# Side-chain preferences of a minibinder against a Moorena calcium-binding protein

The target is a calcium-binding protein, or possibly one domain of it, from an unclassified Moorena.

Target sequence: MAVVLGVAGLDSIMGFIGGQDRISLEQDTFTALTGTSSGGLDSSEWAVVSDNSQVESSGALIVYNSNTGDLFYNQNGSAGGLGSGAQFATIDTSTSVDFSDFEIV

The binder is a minibinder of 88 residues.

Starting sequence: MYIYRIAAGTGTKEEGLRTARRFAERYLPEEDAARFLAALARVDARPPSSSRPELRVPDDDHYLRLVFDPETGLFRFAVVFRARRAAS

The predicted pose of the binder on its target:
């Protein structure tokens, strides 16, 4: 039996304000990310979905469910599954979140 | 105004702990890193039957989360550090 340990013990990123706060993803563990020459997340690496079932078929590497706040690393892109990726955070926000809120370090 | 620095992956428990140690050493001031590393040393090696081991350093700004996945026999982990950002 798989125990679903989703976000039951995962703290949300509370009070995140898109356009003001920043999420910095460490490239040494998010190894598929290329980013932009300015160190940002490229728009082609980002997608917003409304349902978690849409995550693994996305071509984007960072996928955000705007309904739940869940944030996923989709390491293998549009290939089946998430590869070595997984949900890594939940964002609790009243704002929109976009690729410009991210950087790769 | 915050920056949330995140490292994440899938691997053994020790791989998650190593990632968290590296992250703390890279990004935290020496005193904060020492507190976080002491907290990591207290992470209980509980059996991987069902657990939600979560480290809290003395403040709420930094954590490691380890979640055992019985289907793979591996842990999913995330290290999240929050820092106040100067206005740009």
């Amino acid at each position: 039996m798989a125990v679903v340990l989703g976000v039951a013990g995962l703290d949300s990123i509370m009070g995140f304000i898109g356009g003001q706060d920043r999420i910095s993803l460490e490239q040494d563990t998010f190894t598929a990310l290329t980013g932009t020459s300015s160190g940002g997340l490229d728009s082609s690496e980002w997608a917003v979905v409304s349902d978690n079932s849409q995550v693994e078929s996305s071509g984007a590497l960072i996928v955000y469910n705007s309904n739940t706040g869940d944030l996923f690393y989709n390491q293998n892109g549009s290939a089946g599954g998430l590869g070595s990726g997984a949900q890594f955070a939940t964002i609790d926000t009243s704002t929109s979140v976009d690729f410009s809120d991210f950087e790769i370090v | 105004m915050y920056i949330y620095r995140i490292a994440a992956g899938t691997g053994t428990k020790e791989e998650g702990l190593r990632t968290a140690r590296r992250f703390a050493e890279r990004y935290l001031p020496e005193e904060d890193a020492a507190r976080f590393l002491a907290a990591l040393a207290r992470v209980d090696a509980r059996p991987p039957s069902s657990s939600r081991p979560e480290l809290r350093v003395p403040d709420d700004d930094h954590y490691l989360r380890l979640v055992f996945d019985p289907e793979t026999g591996l842990f999913r982990f995330a290290v999240v550090f929050r820092a106040r950002r100067a206005a740009s």

The site centers on an exposed edge of the target's sheet, the strand from R22 to E26. Around it lie the target's hydrophobic I13, F16, F30 and F88 and its acidic D11, D21 and D28. In the starting design, the binder's first strand pairs with this edge through backbone hydrogen bonds, while its first helix faces the target's E26 and D28.

All structures and effects described here come from a structural model and remain plausible predictions, untested by experiment. Each round mutates the parent sequence, meaning the best design so far, and is compared with it.

## The paired strand and its flanks

Round 1 makes F23I in the binder's first helix, and the mutation is computed to be unfavorable. Both side chains rest against the target's E26, but elsewhere the binder's V67 loses the target's L5. A β-branched residue may suit the helix less well, although the local contacts show no clear cause. F23 stays.

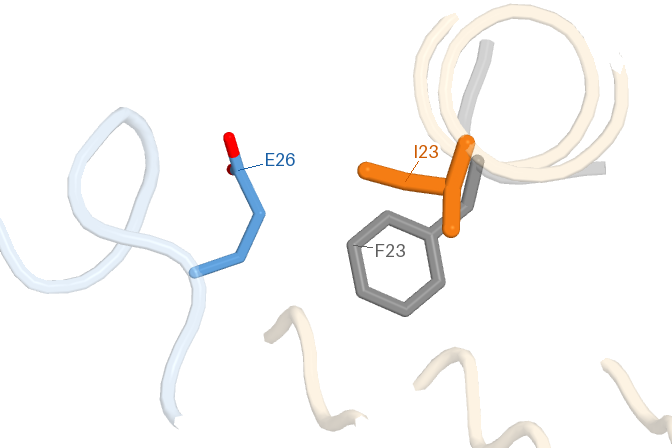
F23I beside the target's E26, with the old side chain in gray, the new one in orange and target residues in blue. Only one of the repeated predictions is pictured each time, with dashes for its possible hydrogen bonds; a bond that most other predictions lack is treated as absent in the text.

In round 2, R56Y on the binder's second strand comes out ahead in the prediction. The arginine only grazes the target's D11, whereas the tyrosine lies against the target's A2, and an aromatic ring plausibly suits this nonpolar N-terminal segment. The binder also repositions: its L55 and R65 reach the target's D11, the latter through a salt bridge, while its V67 leaves the target's L5. Y56 enters the parent sequence.

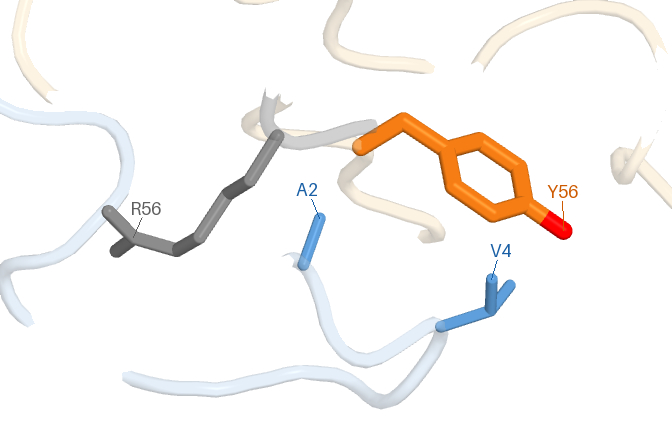
R56Y with the target's A2 and V4, the old binder laid onto the new pose.

Round 3 introduces R5H on the paired strand, which is disfavored by the calculation. Either residue merely brushes the target's S24. The binder's A39 gains the target's M1, but the salt bridge from binder R26 to target D28 disappears. The arginine, which is retained, may contribute through its positive charge near an acidic surface.

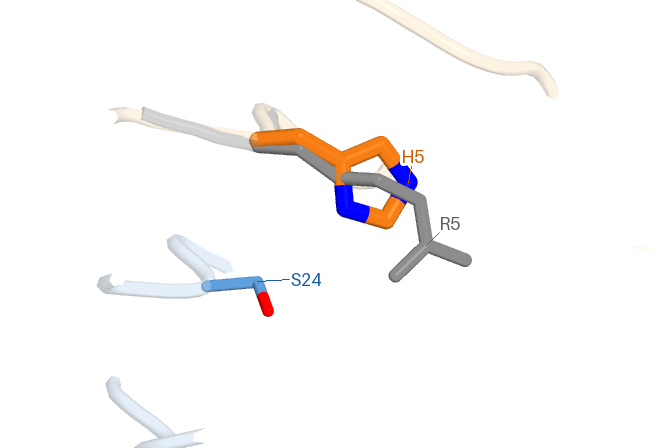
R5H next to the target's S24.

Round 4 combines I6P, Y27R and R85Y and falls far behind in the prediction, with no reliable placement of the binder. In the parent, I6 sits among the target's I23, L25, F30 and F88 and forms backbone hydrogen bonds with its S24 and E26. Binder Y27 skims target E26 and V105, and binder R85 hydrogen-bonds to the backbone of target Q20. Proline lacks the amide hydrogen used in strand pairing, making I6P the likeliest cause, though it is not isolated. All three are discarded.

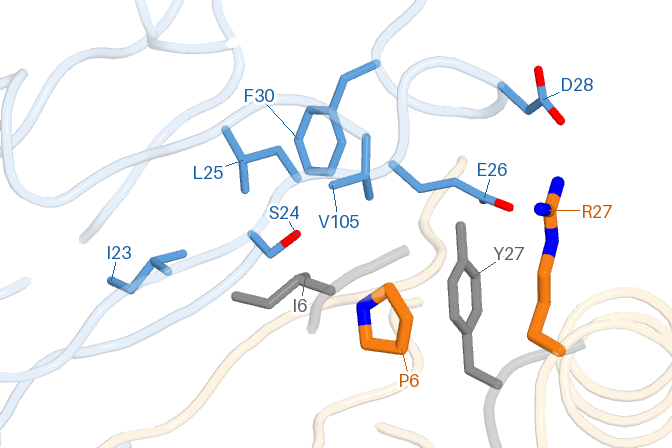
I6P and Y27R, laid onto the earlier design's pose, with the target's I23 to E26, D28, F30 and V105.

The pairing of M1L and A78M in round 5 is computed to be strongly unfavorable. Both make closer contact than before, L1 with the target's Q20 and M78, on the fourth strand, with its F88. However, the binder's T10, R26 and L55 lose their links to the target's S84, D28 and D11, respectively. Methionine may crowd a space that alanine fits, but the two effects cannot be separated, and neither mutation is kept.

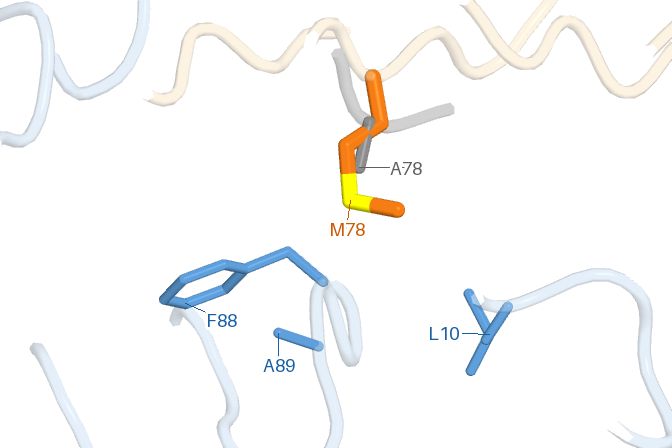
A78M near the target's L10, F88 and A89.

Round 6 tests T10S at the end of the paired strand and is computed to be about neutral. Threonine hydrogen-bonds to the backbone of the target's S84, which serine hardly reaches, and binder A8 also loses target F88. These contacts appear to matter little here. The parent is unchanged.

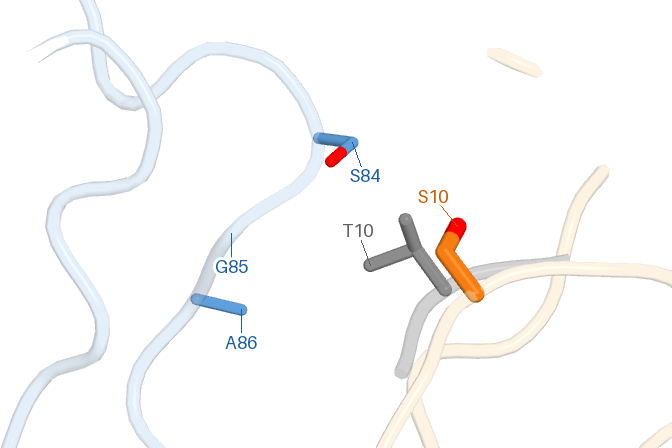
T10S alongside the target's S84, G85 and A86.

## The acidic patches

R26K, in the first helix, leaves the prediction essentially level in round 7. The arginine forms a salt bridge with the target's D28, while the lysine finds no lasting partner. That exposed bridge therefore seems dispensable as long as the positive charge remains. R26 stays in the parent.

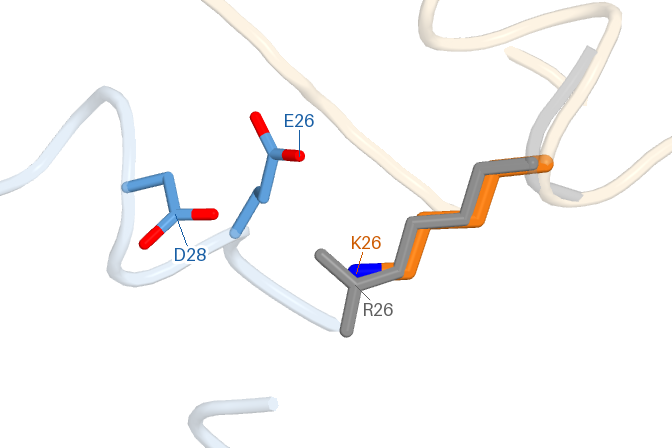
R26K facing the target's E26 and D28.

Round 8 brings together M1S, F23L and R65Q, a set favored by the calculation. S1 lies closer to the target's Q20 than methionine does, and L23 preserves the contact with target E26. On the third strand, Q65 gives up the salt bridge to target D11 and only grazes it. Binder Y27 now leans on and hydrogen-bonds to target E26, while binder I6 and L55 lose target L25 and D11, respectively. Leucine, smaller than phenylalanine and more suited to a helix than isoleucine, may let Y27 settle, though no single mutation can be credited. All three are carried forward.

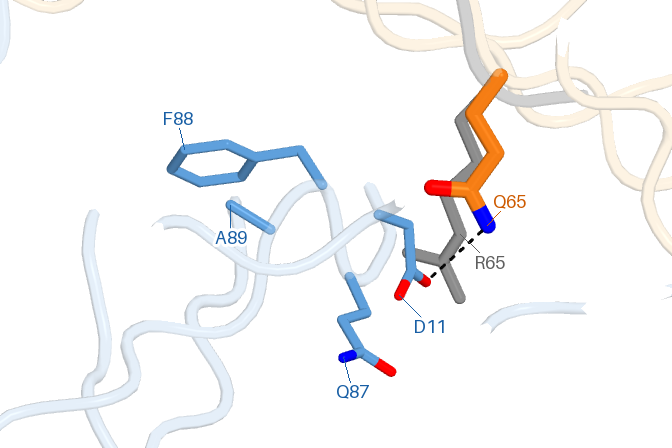
R65Q with the target's D11, Q87, F88 and A89.

In round 9, R26K returns with Y63R, and the pair is computed to be favorable. In this parent, R26 has only glancing contact with the target's E26 and D28, whereas K26 forms a salt bridge with E26. On the third strand, Y63 rests on target D11 and hydrogen-bonds to its backbone, while R63 only approaches D11 and S12. The new bridge and the added positive charge near D11 could both help. R26K alone is neutral in round 7, but on a different background, so the credit remains uncertain. Both join the parent sequence.

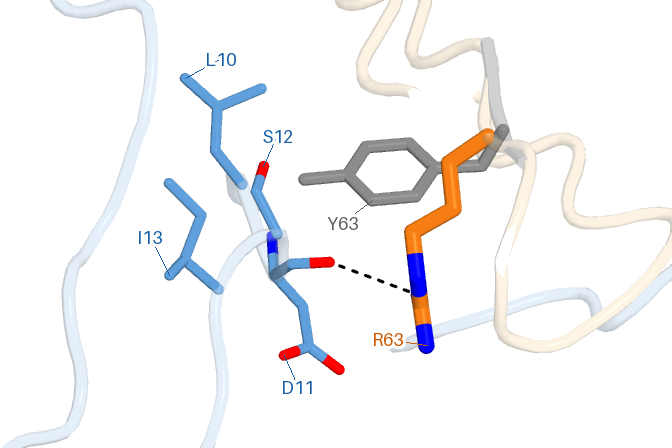
Y63R beside the target's L10, D11, S12 and I13.

## The rim and the ends of the paired strand

Round 10, comprising S1Y, P58V and R76M, comes out behind. Y1 keeps the contact with the target's Q20, and M76 the one with its A86, but V58 loses the backbone hydrogen bond that proline makes with target A2. Binder I3 also leaves target S24, and binder A7 and Y27 lose interactions with target E26. Proline may hold its loop in shape for pairing, although the other mutations could share the blame. None is retained.

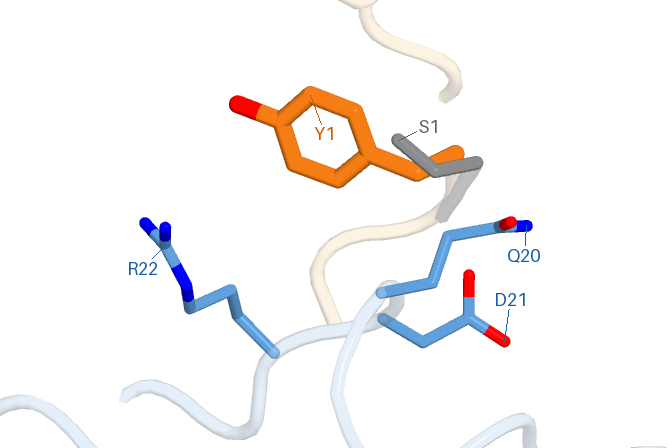
S1Y near the target's Q20, D21 and R22.

The calculation disfavors A8V with R85K in round 11. On the paired strand, valine keeps alanine's backbone bond to the target's T29 and its contacts with F30 and F88, and adds side-chain contact with T29. In the C-terminal loop, K85 keeps the bond to target Q20 but no longer lies against target R22. Binder I3 loses target R22 and S24, and the bridge from binder K26 to target E26 breaks. Extra bulk at position 8 may pry the strand away. The parent keeps A8 and R85.

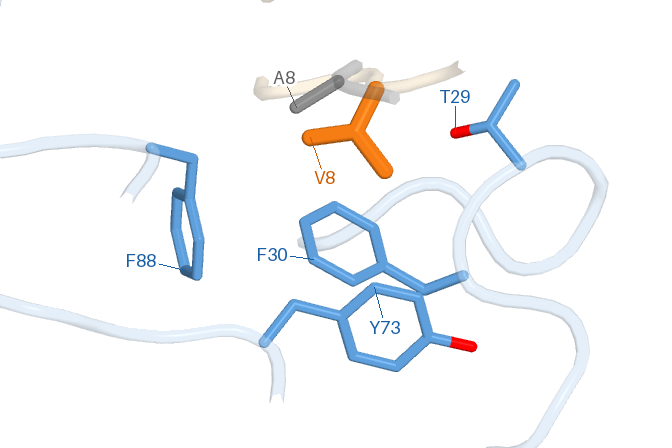
A8V among the target's T29, F30, Y73 and F88.

Round 12 applies R42K in the second helix and D59A in a loop, and is computed to be unfavorable. Lysine loses the arginine's faint contact with the target's M1 and V3, while position 59 has no persistent contact in either form. The binder moves, its Q65 gaining a hydrogen bond to the backbone of target G9 and its T10 losing the one to target S84. The effect may be indirect, and both mutations are dropped.

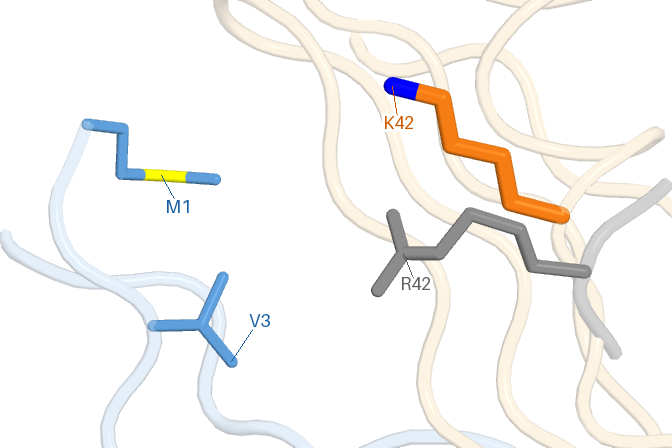
R42K with the target's M1 and V3.

K13R, in the first helix, is disfavored in round 13. Neither residue holds any contact with the target. Binder Y56 gains target V3, while binder A7 and Y27 lose interactions with target E26, but the contacts do not explain how so conservative a change acts. K13 remains.

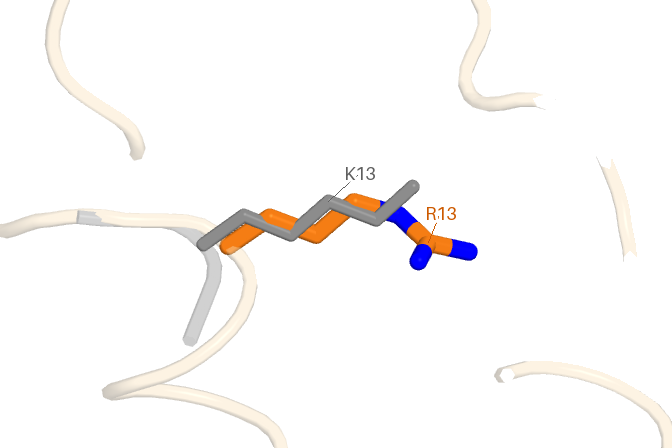
K13R, with no target residue near enough to be drawn.

Round 14 repeats T10S on the current parent, and the calculation is indifferent to it. The hydrogen bond to the backbone of target S84 again gives way to a light touch, supporting the view that it is peripheral. T10 is retained.

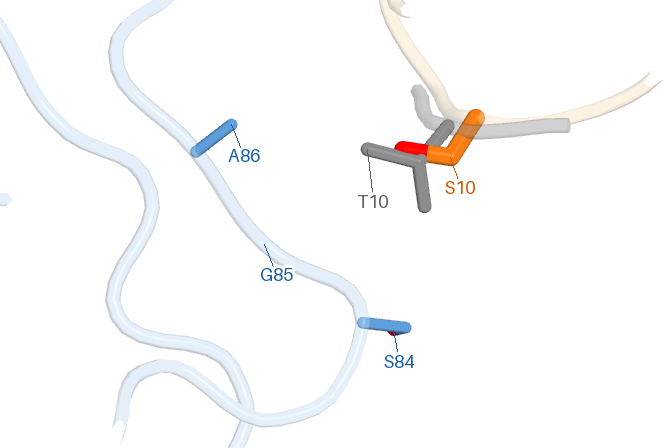
T10S next to the target's S84, G85 and A86.

In round 15, R22K and Q65N together are computed to be roughly neutral. The binder's K22 preserves the helix's salt bridge to target D28, suggesting that either cation serves. In this parent Q65 contacts target L10 and D11 and hydrogen-bonds to the D11 backbone, while the shorter asparagine keeps only L10. The parent stands.

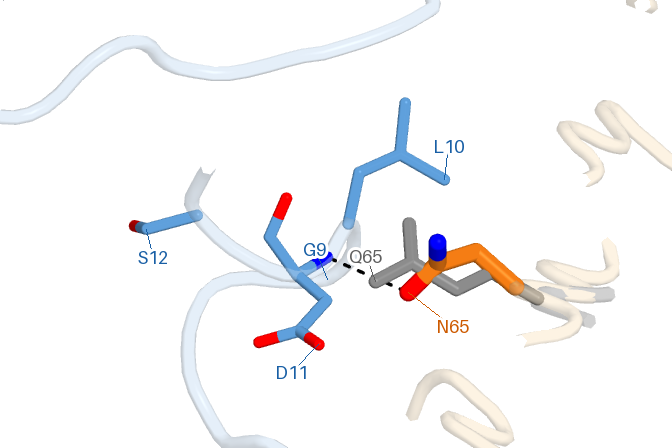
Q65N beside the target's G9, L10, D11 and S12.

Round 16 places T12P in the loop after the paired strand and comes out about even. Neither residue engages the target, and this loop appears to accommodate proline. Binder Q65 gains a hydrogen bond to the backbone of target G9, and binder R76 reaches target V7, without evident benefit. The mutation is not adopted.

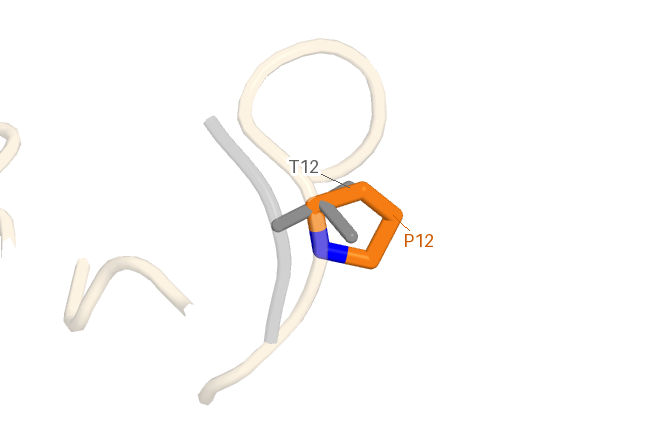
T12P, with no target residue within drawing range.

## The aromatic contact on the paired strand

Round 17 joins Y4H, P58E and R85L, with no appreciable change in the prediction. H4 keeps the strand pairing and the contacts with target I13 and F16, but loses I23. E58 retains the backbone bond to target A2, so proline is not required for it. L85 still lies against target R22, giving up the hydrogen bond to target Q20 but also removing a like-charge pairing. The binder's A39, R42 and V43 gain contacts at the target's N-terminus. Gains and losses may cancel, and the parent is kept.

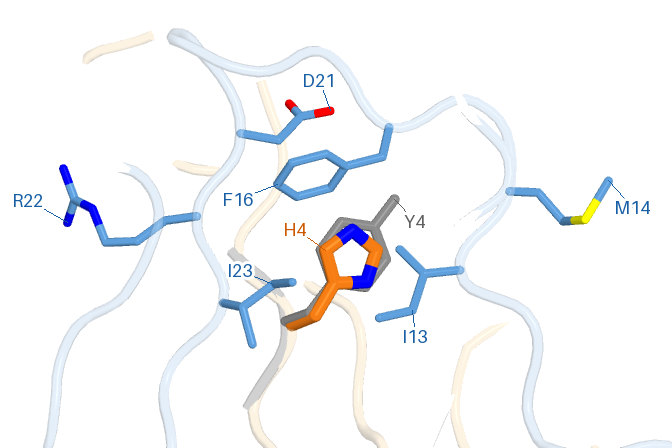
Y4H with the target's I13, M14, F16, D21, R22 and I23.

Y4F with R5E, in round 18, is strongly disfavored by the calculation. F4 keeps tyrosine's contacts and adds target D21, while E5, like arginine, only brushes target S24. The binder shifts, its I3 leaving target S24, its R85 slipping off target R22 and its Y27 losing the hydrogen bond to target E26. Since R5H also comes out behind, reversing the charge near an acidic surface is the likelier cause, though loss of the tyrosine hydroxyl may contribute. Both are discarded.

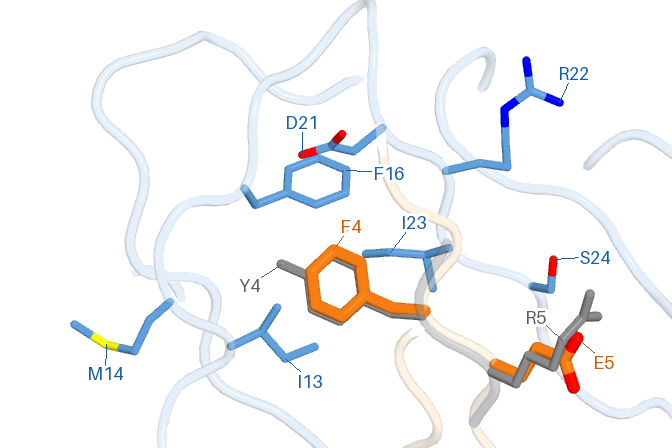
Y4F and R5E with the target's I13, M14, F16 and D21 to S24.

## The resulting interface

The best design is the one from round 9, carrying M1S, F23L, R26K, R56Y, Y63R and R65Q. It comes out far ahead of the starting design, and its interface is predicted with confidence.

Final sequence: SYIYRIAAGTGTKEEGLRTARRLAEKYLPEEDAARFLAALARVDARPPSSSRPELYVPDDDHRLQLVFDPETGLFRFAVVFRARRAAS

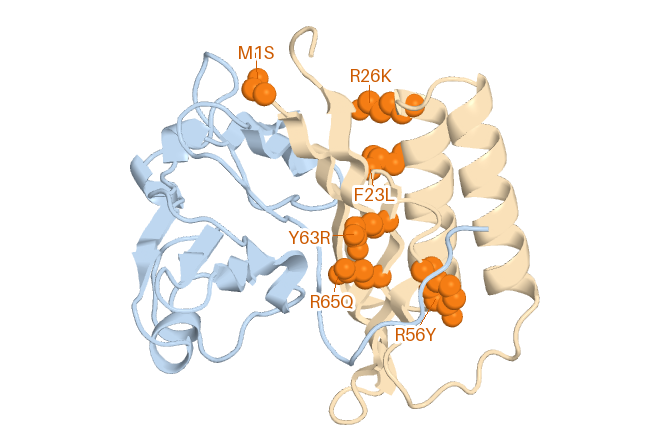
The whole final complex, with the target in pale blue, the binder in pale orange and side chains that differ from the start as orange spheres.

The predictions favor a binder whose first strand pairs with the target's R22 to E26 edge through positions 2, 4 and 6. Position 4 suits an aromatic ring against target I13 and F16, position 6 a hydrophobic residue among target I23, F30 and F88, and position 8 a small one beside target T29. A second backbone contact joins binder positions 57 and 58 to target V3 and A2, with tyrosine favored over arginine at neighboring position 56.

Around this core, the predictions favor arginine at binder position 5, cations at 22 and 26 facing target D28 and E26, and L23 with Y27 against E26. Near target D11, the favored design has arginine at 63 and a neutral amide at 65. Positions 10 and 12 tolerate the changes tried.

The calculation disfavors isoleucine at binder position 23, loss of the positive charge at 5, and even the conservative K13R. Proline within the paired strand and added bulk at 8 or 78 also appear best avoided, although those mutations are tested only in combination with others.